# Editing a nanobody against the UPF0235 protein BWY60_00934

The binder covers a surface of BWY60_00934, a UPF0235 protein from unclassified Actinomycetota, where several strands and their loops lie beside a short helix. Hydrophobic side chains, exposed backbone and charged groups all appear on this surface. The target sequence used here may be a single domain of the protein.

Target sequence: MEVEKIKLSIRPGAAENSVEGFFGDRIKIRIKARPEKGKANKELIAFISEKTGIPKKDIEIISGKTSNLKEIRVIKNSSASICSMLIACCNVVPDGLVPDKSLKR

Starting nanobody (VHH): QVQLQESGGGLVQAGGSLRLSCAASAAVSSFDLTGWYRQAPGKERAAAAAANRSGNSLAADSVKGRFTISRDNAKNTVYLQMNSLKPEDTAVYYCAAQSGKGLDFDYWGQGTQVTVSS

Structure prediction before any mutation:
């Protein structure tokens, strides 16, 4: 079991979930839920689980539960980088193709 | 014991371009993430761009569409292409690299100064 901690900047109330960029040393994520009643936190955990394959129970917000500036802890069975997977989600291709900067088209 | 050394910094007029290089003493293909950070006077160091081994990249809003990170495994070098430079881009730029530890980079270069005049 390995643990990866990730600093995030969260923008709730978006039309869609997305990995948007950096804010300081944080990965900036837009979340389609409102911040009310923990909805944004629940949606964030679901989004990360969906994109990484990590079960929701293994994803915990360890800092900033009521703040846009959050830290999560991910329990994983491999050394694969969760940050690497989140960076891969920063695609503007609307039809599901992932841009690969090492390949032309 | 990986060493990273940046080059290509200097003085450039606004609207100009520079390409930064980061030579590594170990195979660049062994890094999961490579990144470029910058620190302007009086500010904290912040990420400008980072890329994974597959070439997927993430950038700060302030440089999106202008900065492109790439790597050349044959030359053992990471690059930052900076276009349409603005005075706000004036900073010390640092190359960083890691294997599997998220944004907690194991290796950092010494930095190269980029100064953009108006």
């Amino acid at each position: 079991m390995e643990v990866e901690k990730i600093k995030l900047s969260i923008r709730p109330g978006a039309a869609e979930n997305s990995v948007e960029g950096f804010f300081g040393d944080r990965i900036k994520i837009r979340i389609k839920a409102r911040p009310e009643k923990g909805k944004a936190n629940k949606e964030l955990i679901a989004f990360i689980s969906e994109k990484t394959g990590i079960p929701k129970k293994d994803i915990e917000i360890i800092s900033g539960k009521t703040s846009n500036l959050k830290e999560i802890r991910v329990i994983k069975n491999s050394s694969a980088s969760i940050c690497s997977m989140l960076i891969a989600c920063c695609n503007v291709v609307p039809d599901g193709l992932v841009p690969d900067k090492s390949l032309k088209r | 014991q990986v060493q990273l050394q940046e080059s290509g910094g200097g003085l450039v007029q606004a609207g100009g371009s520079l390409r930064l290089s980061c030579a590594a003493s170990a195979a660049v293909s062994s890094f999961d993430l490579t990144g470029w950070y910058r620190q302007a006077p009086g500010k904290e160091r912040a990420a400008a761009a980072a890329a994974n081994r597959s070439g997927n990249s993430l950038a700060a809003d302030s440089v999106k569409g202008r900065f492109t990170i790439s790597r050349d495994n044959a030359k053992n070098t990471v690059y930052l292409q900076m276009n349409s430079l603005k005075p706000e881009d004036t900073a010390v730029y640092y190359c960083a690299a890691q294997s599997g530890k998220g944004l907690d980079f194991d290796y950092w270069g010494q930095g190269t100064q980029v100064t953009v005049s108006s």

All structures, and all verdicts on whether an edit helps, harms or leaves binding unchanged, come from computation rather than experiment. Residues are numbered sequentially along each chain, not by an antibody scheme. Edited residues always belong to the binder, and the residues they contact belong to the target. Each step modifies the working design, the best so far, and is compared with it.

## Leu33 to Phe and Gly100 to Ala

Leu33 in CDR1 rests against Ser84 and Ile87 of the target helix, while Gly100 in CDR3 grazes Lys76, Ser79 and Ser81. With both replaced, the modelled interface deteriorates sharply. No reliable binding arrangement emerges, and the pair is dropped. An aromatic ring may be too bulky beside the helix, although the two effects cannot be separated.

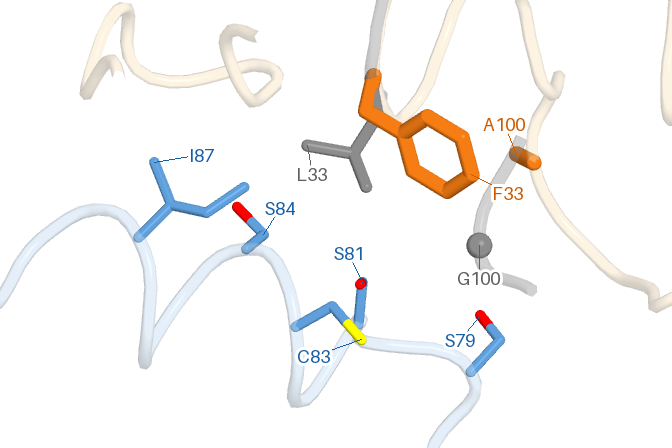
Binder edits Leu33 to Phe and Gly100 to Ala near target Ser79, Ser81, Ser84 and Ile87, with old side chains in gray, new ones in orange and target residues in blue. Dashes in these pictures mark polar contacts in a single prediction; some don't hold up in repeat predictions, and the text doesn't count them.

## Gly55 to Pro and Ser57 to Gly

In CDR2, Gly55 has no consistent contact and Ser57 only brushes Ile87. The variant scores far below the working design and cannot be placed on the target with confidence. Proline restricts the backbone and glycine loosens it, so the edits may disturb the shape of the loop.

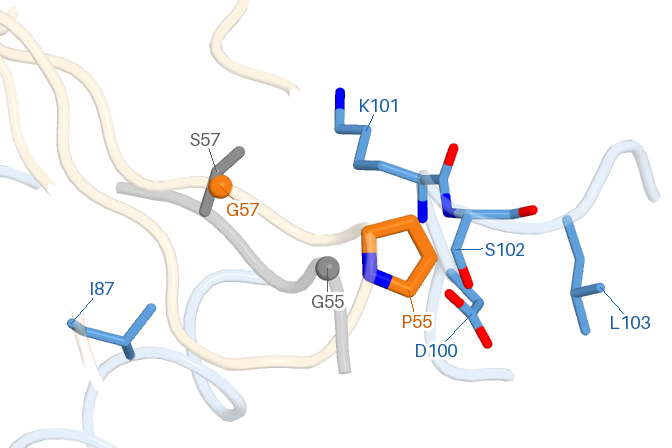
Binder edits Gly55 to Pro and Ser57 to Gly, with target Ile87 and Asp100 through Leu103.

## Asp32 to Lys

Asp32 in CDR1 forms a hydrogen bond with Ser81. Reversing its charge makes the modelled interface deteriorate severely, leaving no dependable complex. Lysine is longer and cannot accept a hydrogen bond through its side chain, so it probably suits this spot poorly.

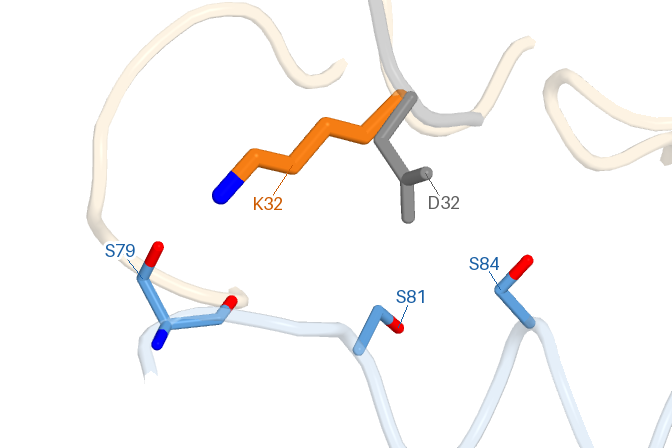
Binder edit Asp32 to Lys near target Ser79, Ser81 and Ser84.

## Ser57 to Met and Gly100 to Thr

Both original residues are marginal, with Ser57 just reaching Ile87 and Gly100 skimming Lys76, Ser79 and Ser81. The modelled interface improves, and both edits enter the working design. Thr100 makes a backbone hydrogen bond to Lys76 and packs against Ser79, whereas Met57 still only grazes Ile87. A small polar side chain plausibly suits this polar edge, but neither edit is tested alone.

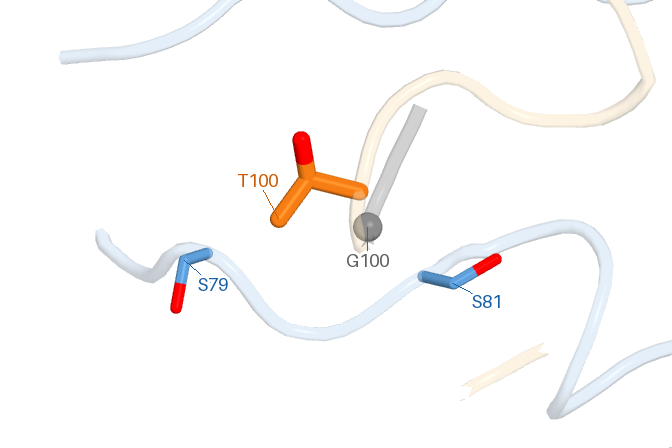
Binder edit Gly100 to Thr beside target Ser79 and Ser81.

## Asn56 to Phe and Leu103 to Met

Asn56 in CDR2 lies against Ile87, Ala88 and Asn91. Leu103 in CDR3 meets a hydrophobic cluster of Phe22, Ile27 and Cys83. This pair scores well below the working design, with no trustworthy placement. The ring could crowd the end of the helix, or flexible methionine could fill the cluster less well than branched leucine.

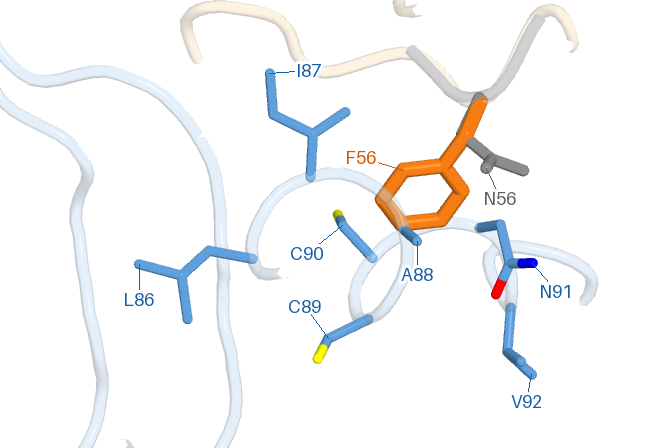
Binder edit Asn56 to Phe beside target Leu86 through Val92.

## Leu58 to Met

Leu58 in CDR2 sits in a largely nonpolar patch of Val19, Gly21, Phe22, Ile27, Ile87 and Cys90. With methionine, the modelled interface is essentially unchanged. Met58 keeps all these partners except Val19, as might be expected of a similarly sized hydrophobic residue. The working design retains leucine.

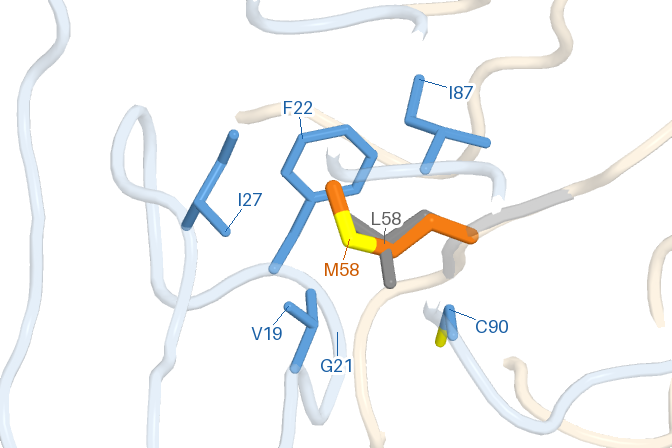
Binder edit Leu58 to Met among target Val19, Gly21, Phe22, Ile27, Ile87 and Cys90.

## Ser99 to Asp and Lys101 to Ser

These CDR3 residues make only glancing contacts, Ser99 with Ser79 and Ser81, and Lys101 with Glu4 and Lys5. A steep deterioration of the modelled interface follows, and its geometry becomes uncertain. Together the edits make the loop more negative, which may be unfavorable near the target's Glu4.

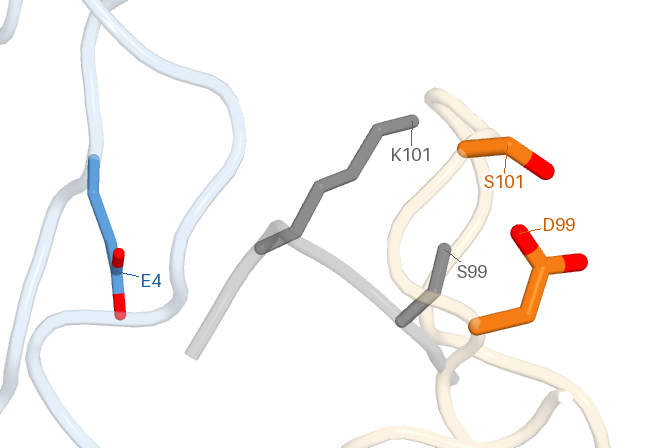
Binder edits Ser99 to Asp and Lys101 to Ser, with target Glu4.

## Ala59 to Phe

Ala59 in CDR2 pairs with Phe22 through a hydrogen bond between their backbones. The phenylalanine variant scores above the working design and replaces it. The backbone bond persists, and elsewhere the binder's Asp32 now packs against Ser81. The ring itself shows no new contact, so the reason for the gain is unclear.

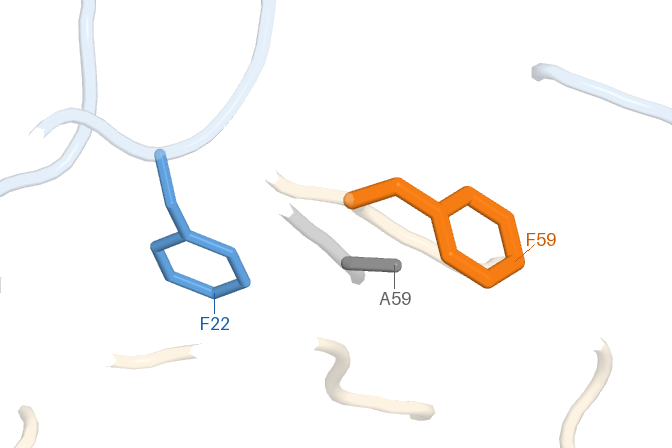
Binder edit Ala59 to Phe beside target Phe22.

## Leu58 to Met beside Phe59

Leu58 still occupies the patch around Phe22, Ile27 and Ile87, but the methionine edit now has the binder's Phe59 as a neighbor. Here the modelled interface deteriorates markedly, and no credible complex is obtained. The earlier contacts do not explain this. The same edit was neutral beside Ala59, which suggests that its effect depends on the surrounding sequence. Leucine stays.

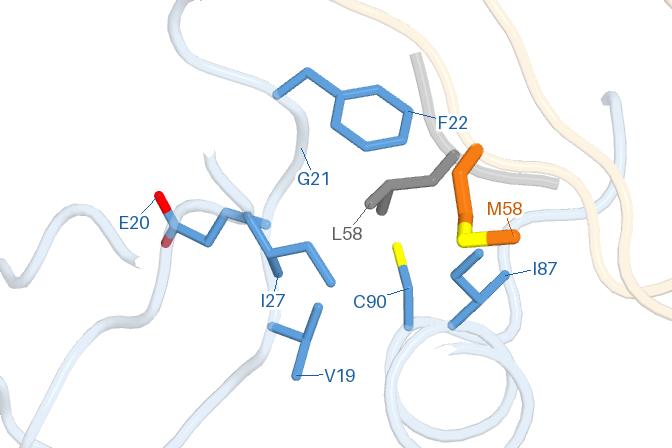
Binder edit Leu58 to Met near target Val19 through Phe22, Ile27, Ile87 and Cys90.

## Gly102 to Glu and Leu103 to Tyr

Gly102 in CDR3 makes a backbone hydrogen bond to Glu4, and Leu103 packs against Phe22, Ile27 and Cys83. The edited design scores far below the working one. The binder shifts on the target, leaving Glu102 without a steady partner and Tyr103 merely brushing Glu4. The binder's Met57 gains contact with Pro94, evidently too little to compensate. Repulsion between the glutamates and a poor fit of tyrosine in the cluster are both possible causes.

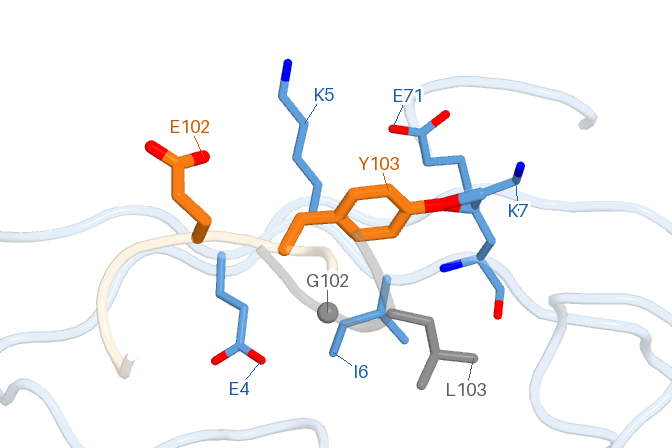
Binder edits Gly102 to Glu and Leu103 to Tyr, with target Glu4 through Lys7 and Glu71.

## Asn56 to Trp and Phe59 to Ser

Asn56 contacts Ile87 and Ala88, and Phe59 holds the backbone bond to Phe22. The modelled interface deteriorates greatly, to the point that the binder has no clear position. Tryptophan may be too large beside the helix, and serine removes a ring that had helped, so either could be responsible.

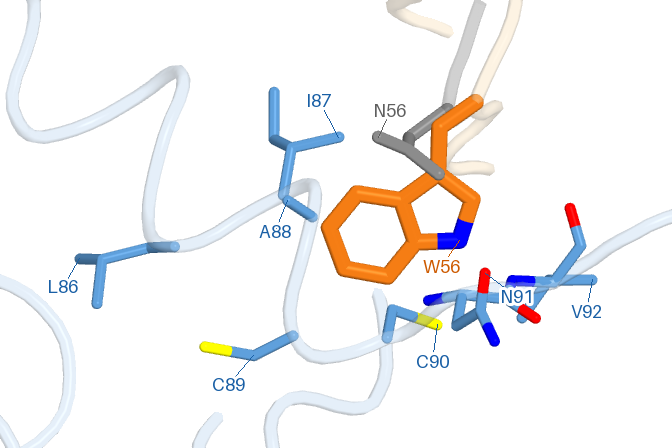
Binder edit Asn56 to Trp beside target Leu86 through Val92.

## Asn56 to Asp

This edit preserves the size of the residue against Ile87 and Ala88 while adding a negative charge. The variant scores much below the working design and yields no reliable complex. Bulk therefore cannot be the only constraint at position 56. A carboxylate is probably costly to bury against these nonpolar residues, and it lacks asparagine's hydrogen bond donor.

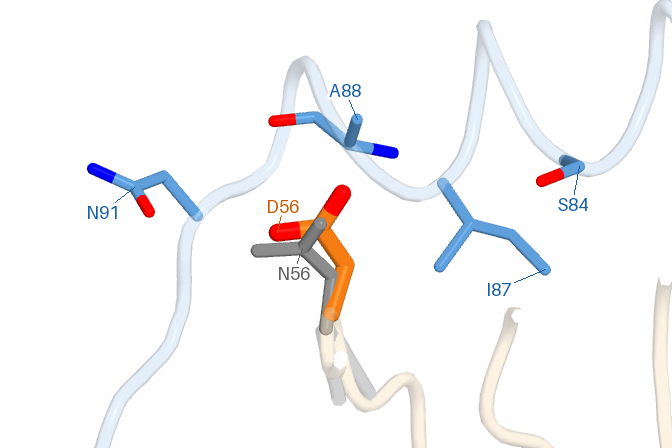
Binder edit Asn56 to Asp near target Ser84, Ile87, Ala88 and Asn91.

## Gly102 to Ser

Serine adds a small side chain to the residue whose backbone bonds to Glu4. The result is a large deterioration of the modelled interface. The binder moves, Ser102 holds no steady contact, and the binder's Leu103 loses Phe22 and Ile27. Since serine is uncharged, the loop may need a conformation or a close approach that only glycine allows.

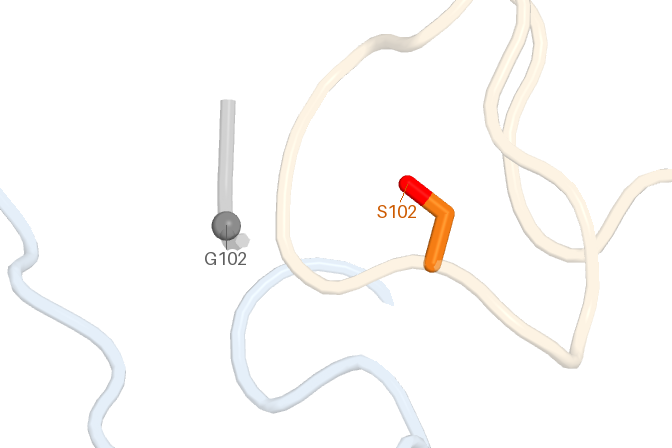
Close-up of binder edit Gly102 to Ser.

## Asn52 to Leu and Leu58 to Gly

Asn52 in CDR2 packs against Ser84 and hydrogen bonds to its backbone, while Leu58 fills the patch between the strands and the helix. Scoring far below the working design, this variant has no convincing placement. Leucine cannot supply the side-chain hydrogen bond and glycine would leave the patch empty, though their separate costs are unknown.

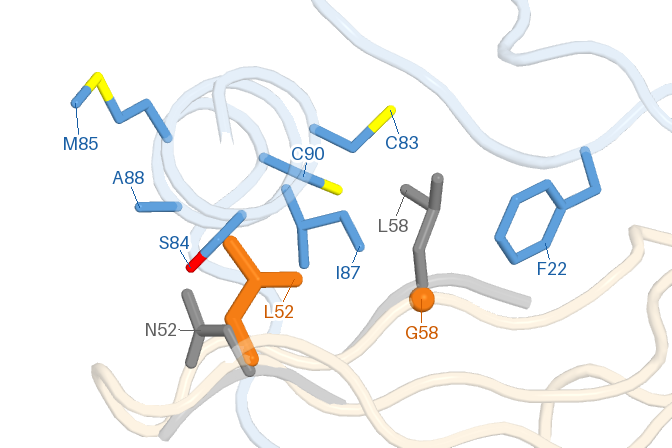
Binder edits Asn52 to Leu and Leu58 to Gly near target Phe22, Cys83, Ser84, Ile87 and Cys90.

## Phe59 to Ile and Ser99 to Arg

Phe59 pairs with the backbone of Phe22, and Ser99 lightly touches Ser81. The modelled interface deteriorates heavily, with no arrangement that can be trusted. Isoleucine could in principle keep the backbone bond, so the loss of the ring or the size and charge of arginine may be the cause.

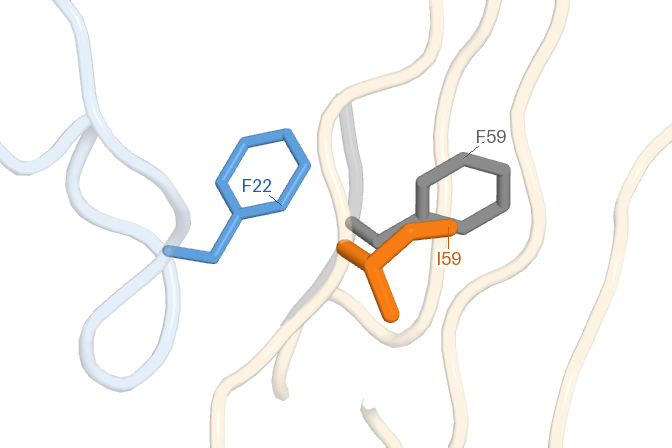
Binder edit Phe59 to Ile beside target Phe22.

## Gly102 to Thr

Threonine places a branched side chain at the site of the backbone bond to Glu4. It scores far below the working design. The binder again shifts, and Thr102 has no lasting contact. The binder's Leu103 leaves Phe22 and Ile27 for Glu4, and its Asp32 stops packing against Ser81. All the replacements tried at position 102 thus point to a need for glycine.

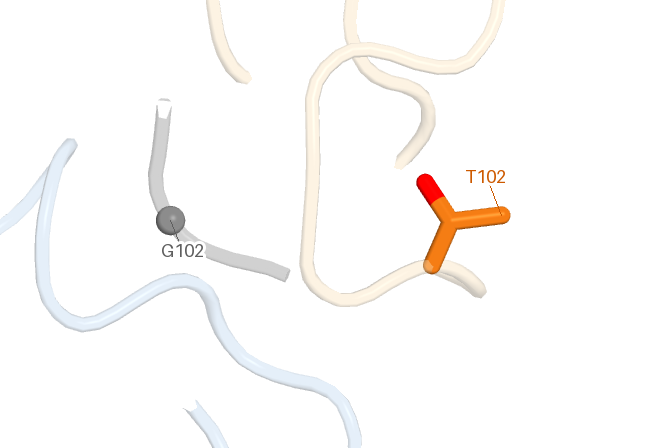
Close-up of binder edit Gly102 to Thr.

## Leu33 to Ile and Leu58 to Met

In the working design, Leu33 packs only against Ile87, and Leu58 covers Val19, Gly21, Phe22, Ile27, Ile87 and Cys90. The modelled interface improves, and both edits are kept. Ile33 reaches Cys83, Ser84 and Ile87, while Met58 retains every partner but Val19. Met58 alone was strongly unfavorable in this same background, so Ile33 accounts for the reversal, perhaps because its branching fits the helix more closely. Whether Met58 adds anything is unknown, since Ile33 is not tested without it.

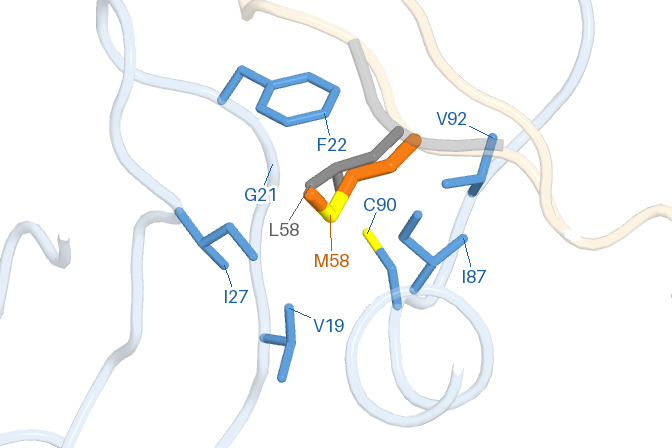
Binder edit Leu58 to Met among target Val19, Gly21, Phe22, Ile27, Ile87, Cys90 and Val92.

## The resulting design

The best design carries Ile33, Met57, Met58, Phe59 and Thr100. It scores far above the starting nanobody, and its interface is predicted with confidence. In this model, Met57 and Phe59 also pack against the target's Pro94 and Val92, respectively.

Final sequence: QVQLQESGGGLVQAGGSLRLSCAASAAVSSFDITGWYRQAPGKERAAAAAANRSGNMMFADSVKGRFTISRDNAKNTVYLQMNSLKPEDTAVYYCAAQSTKGLDFDYWGQGTQVTVSS

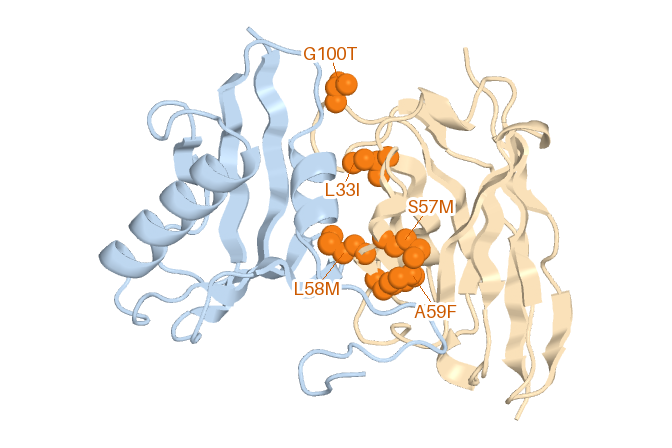
The final complex, with the target in pale blue, the binder in pale orange and the side chains that differ from the start as orange spheres.

## What this target wants from a binder

The predictions favor medium-sized, nonaromatic hydrophobic side chains over the target's Phe22, Ile27, Cys83 and Ile87. Binder Ile33, Met58 and Leu103 provide them, with leucine also serving at 58. Even conservative exchanges here can depend on the rest of the sequence.

Hydrogen bonds surround this core. Binder Asn52 engages the backbone of target Ser84, Phe59 that of Phe22, and Thr100 bonds to Lys76. Binder Gly102 bonds to target Glu4 and appears to need its lack of a side chain. The models also favor neutral asparagine at 56 and phenylalanine over alanine at 59. Untested framework contacts complete the site, with binder Ala47 bonding to target Gly24, Asp61 to Lys28 and Lys64 to Glu20.

The clearest things to avoid, according to the predictions, are a side chain at binder position 102, aspartate at 56 and lysine at 32. Aromatic residues at 33, 56 or 103 and charged residues at 99 also accompany large predicted losses, but only in paired edits, so the evidence against them is weaker.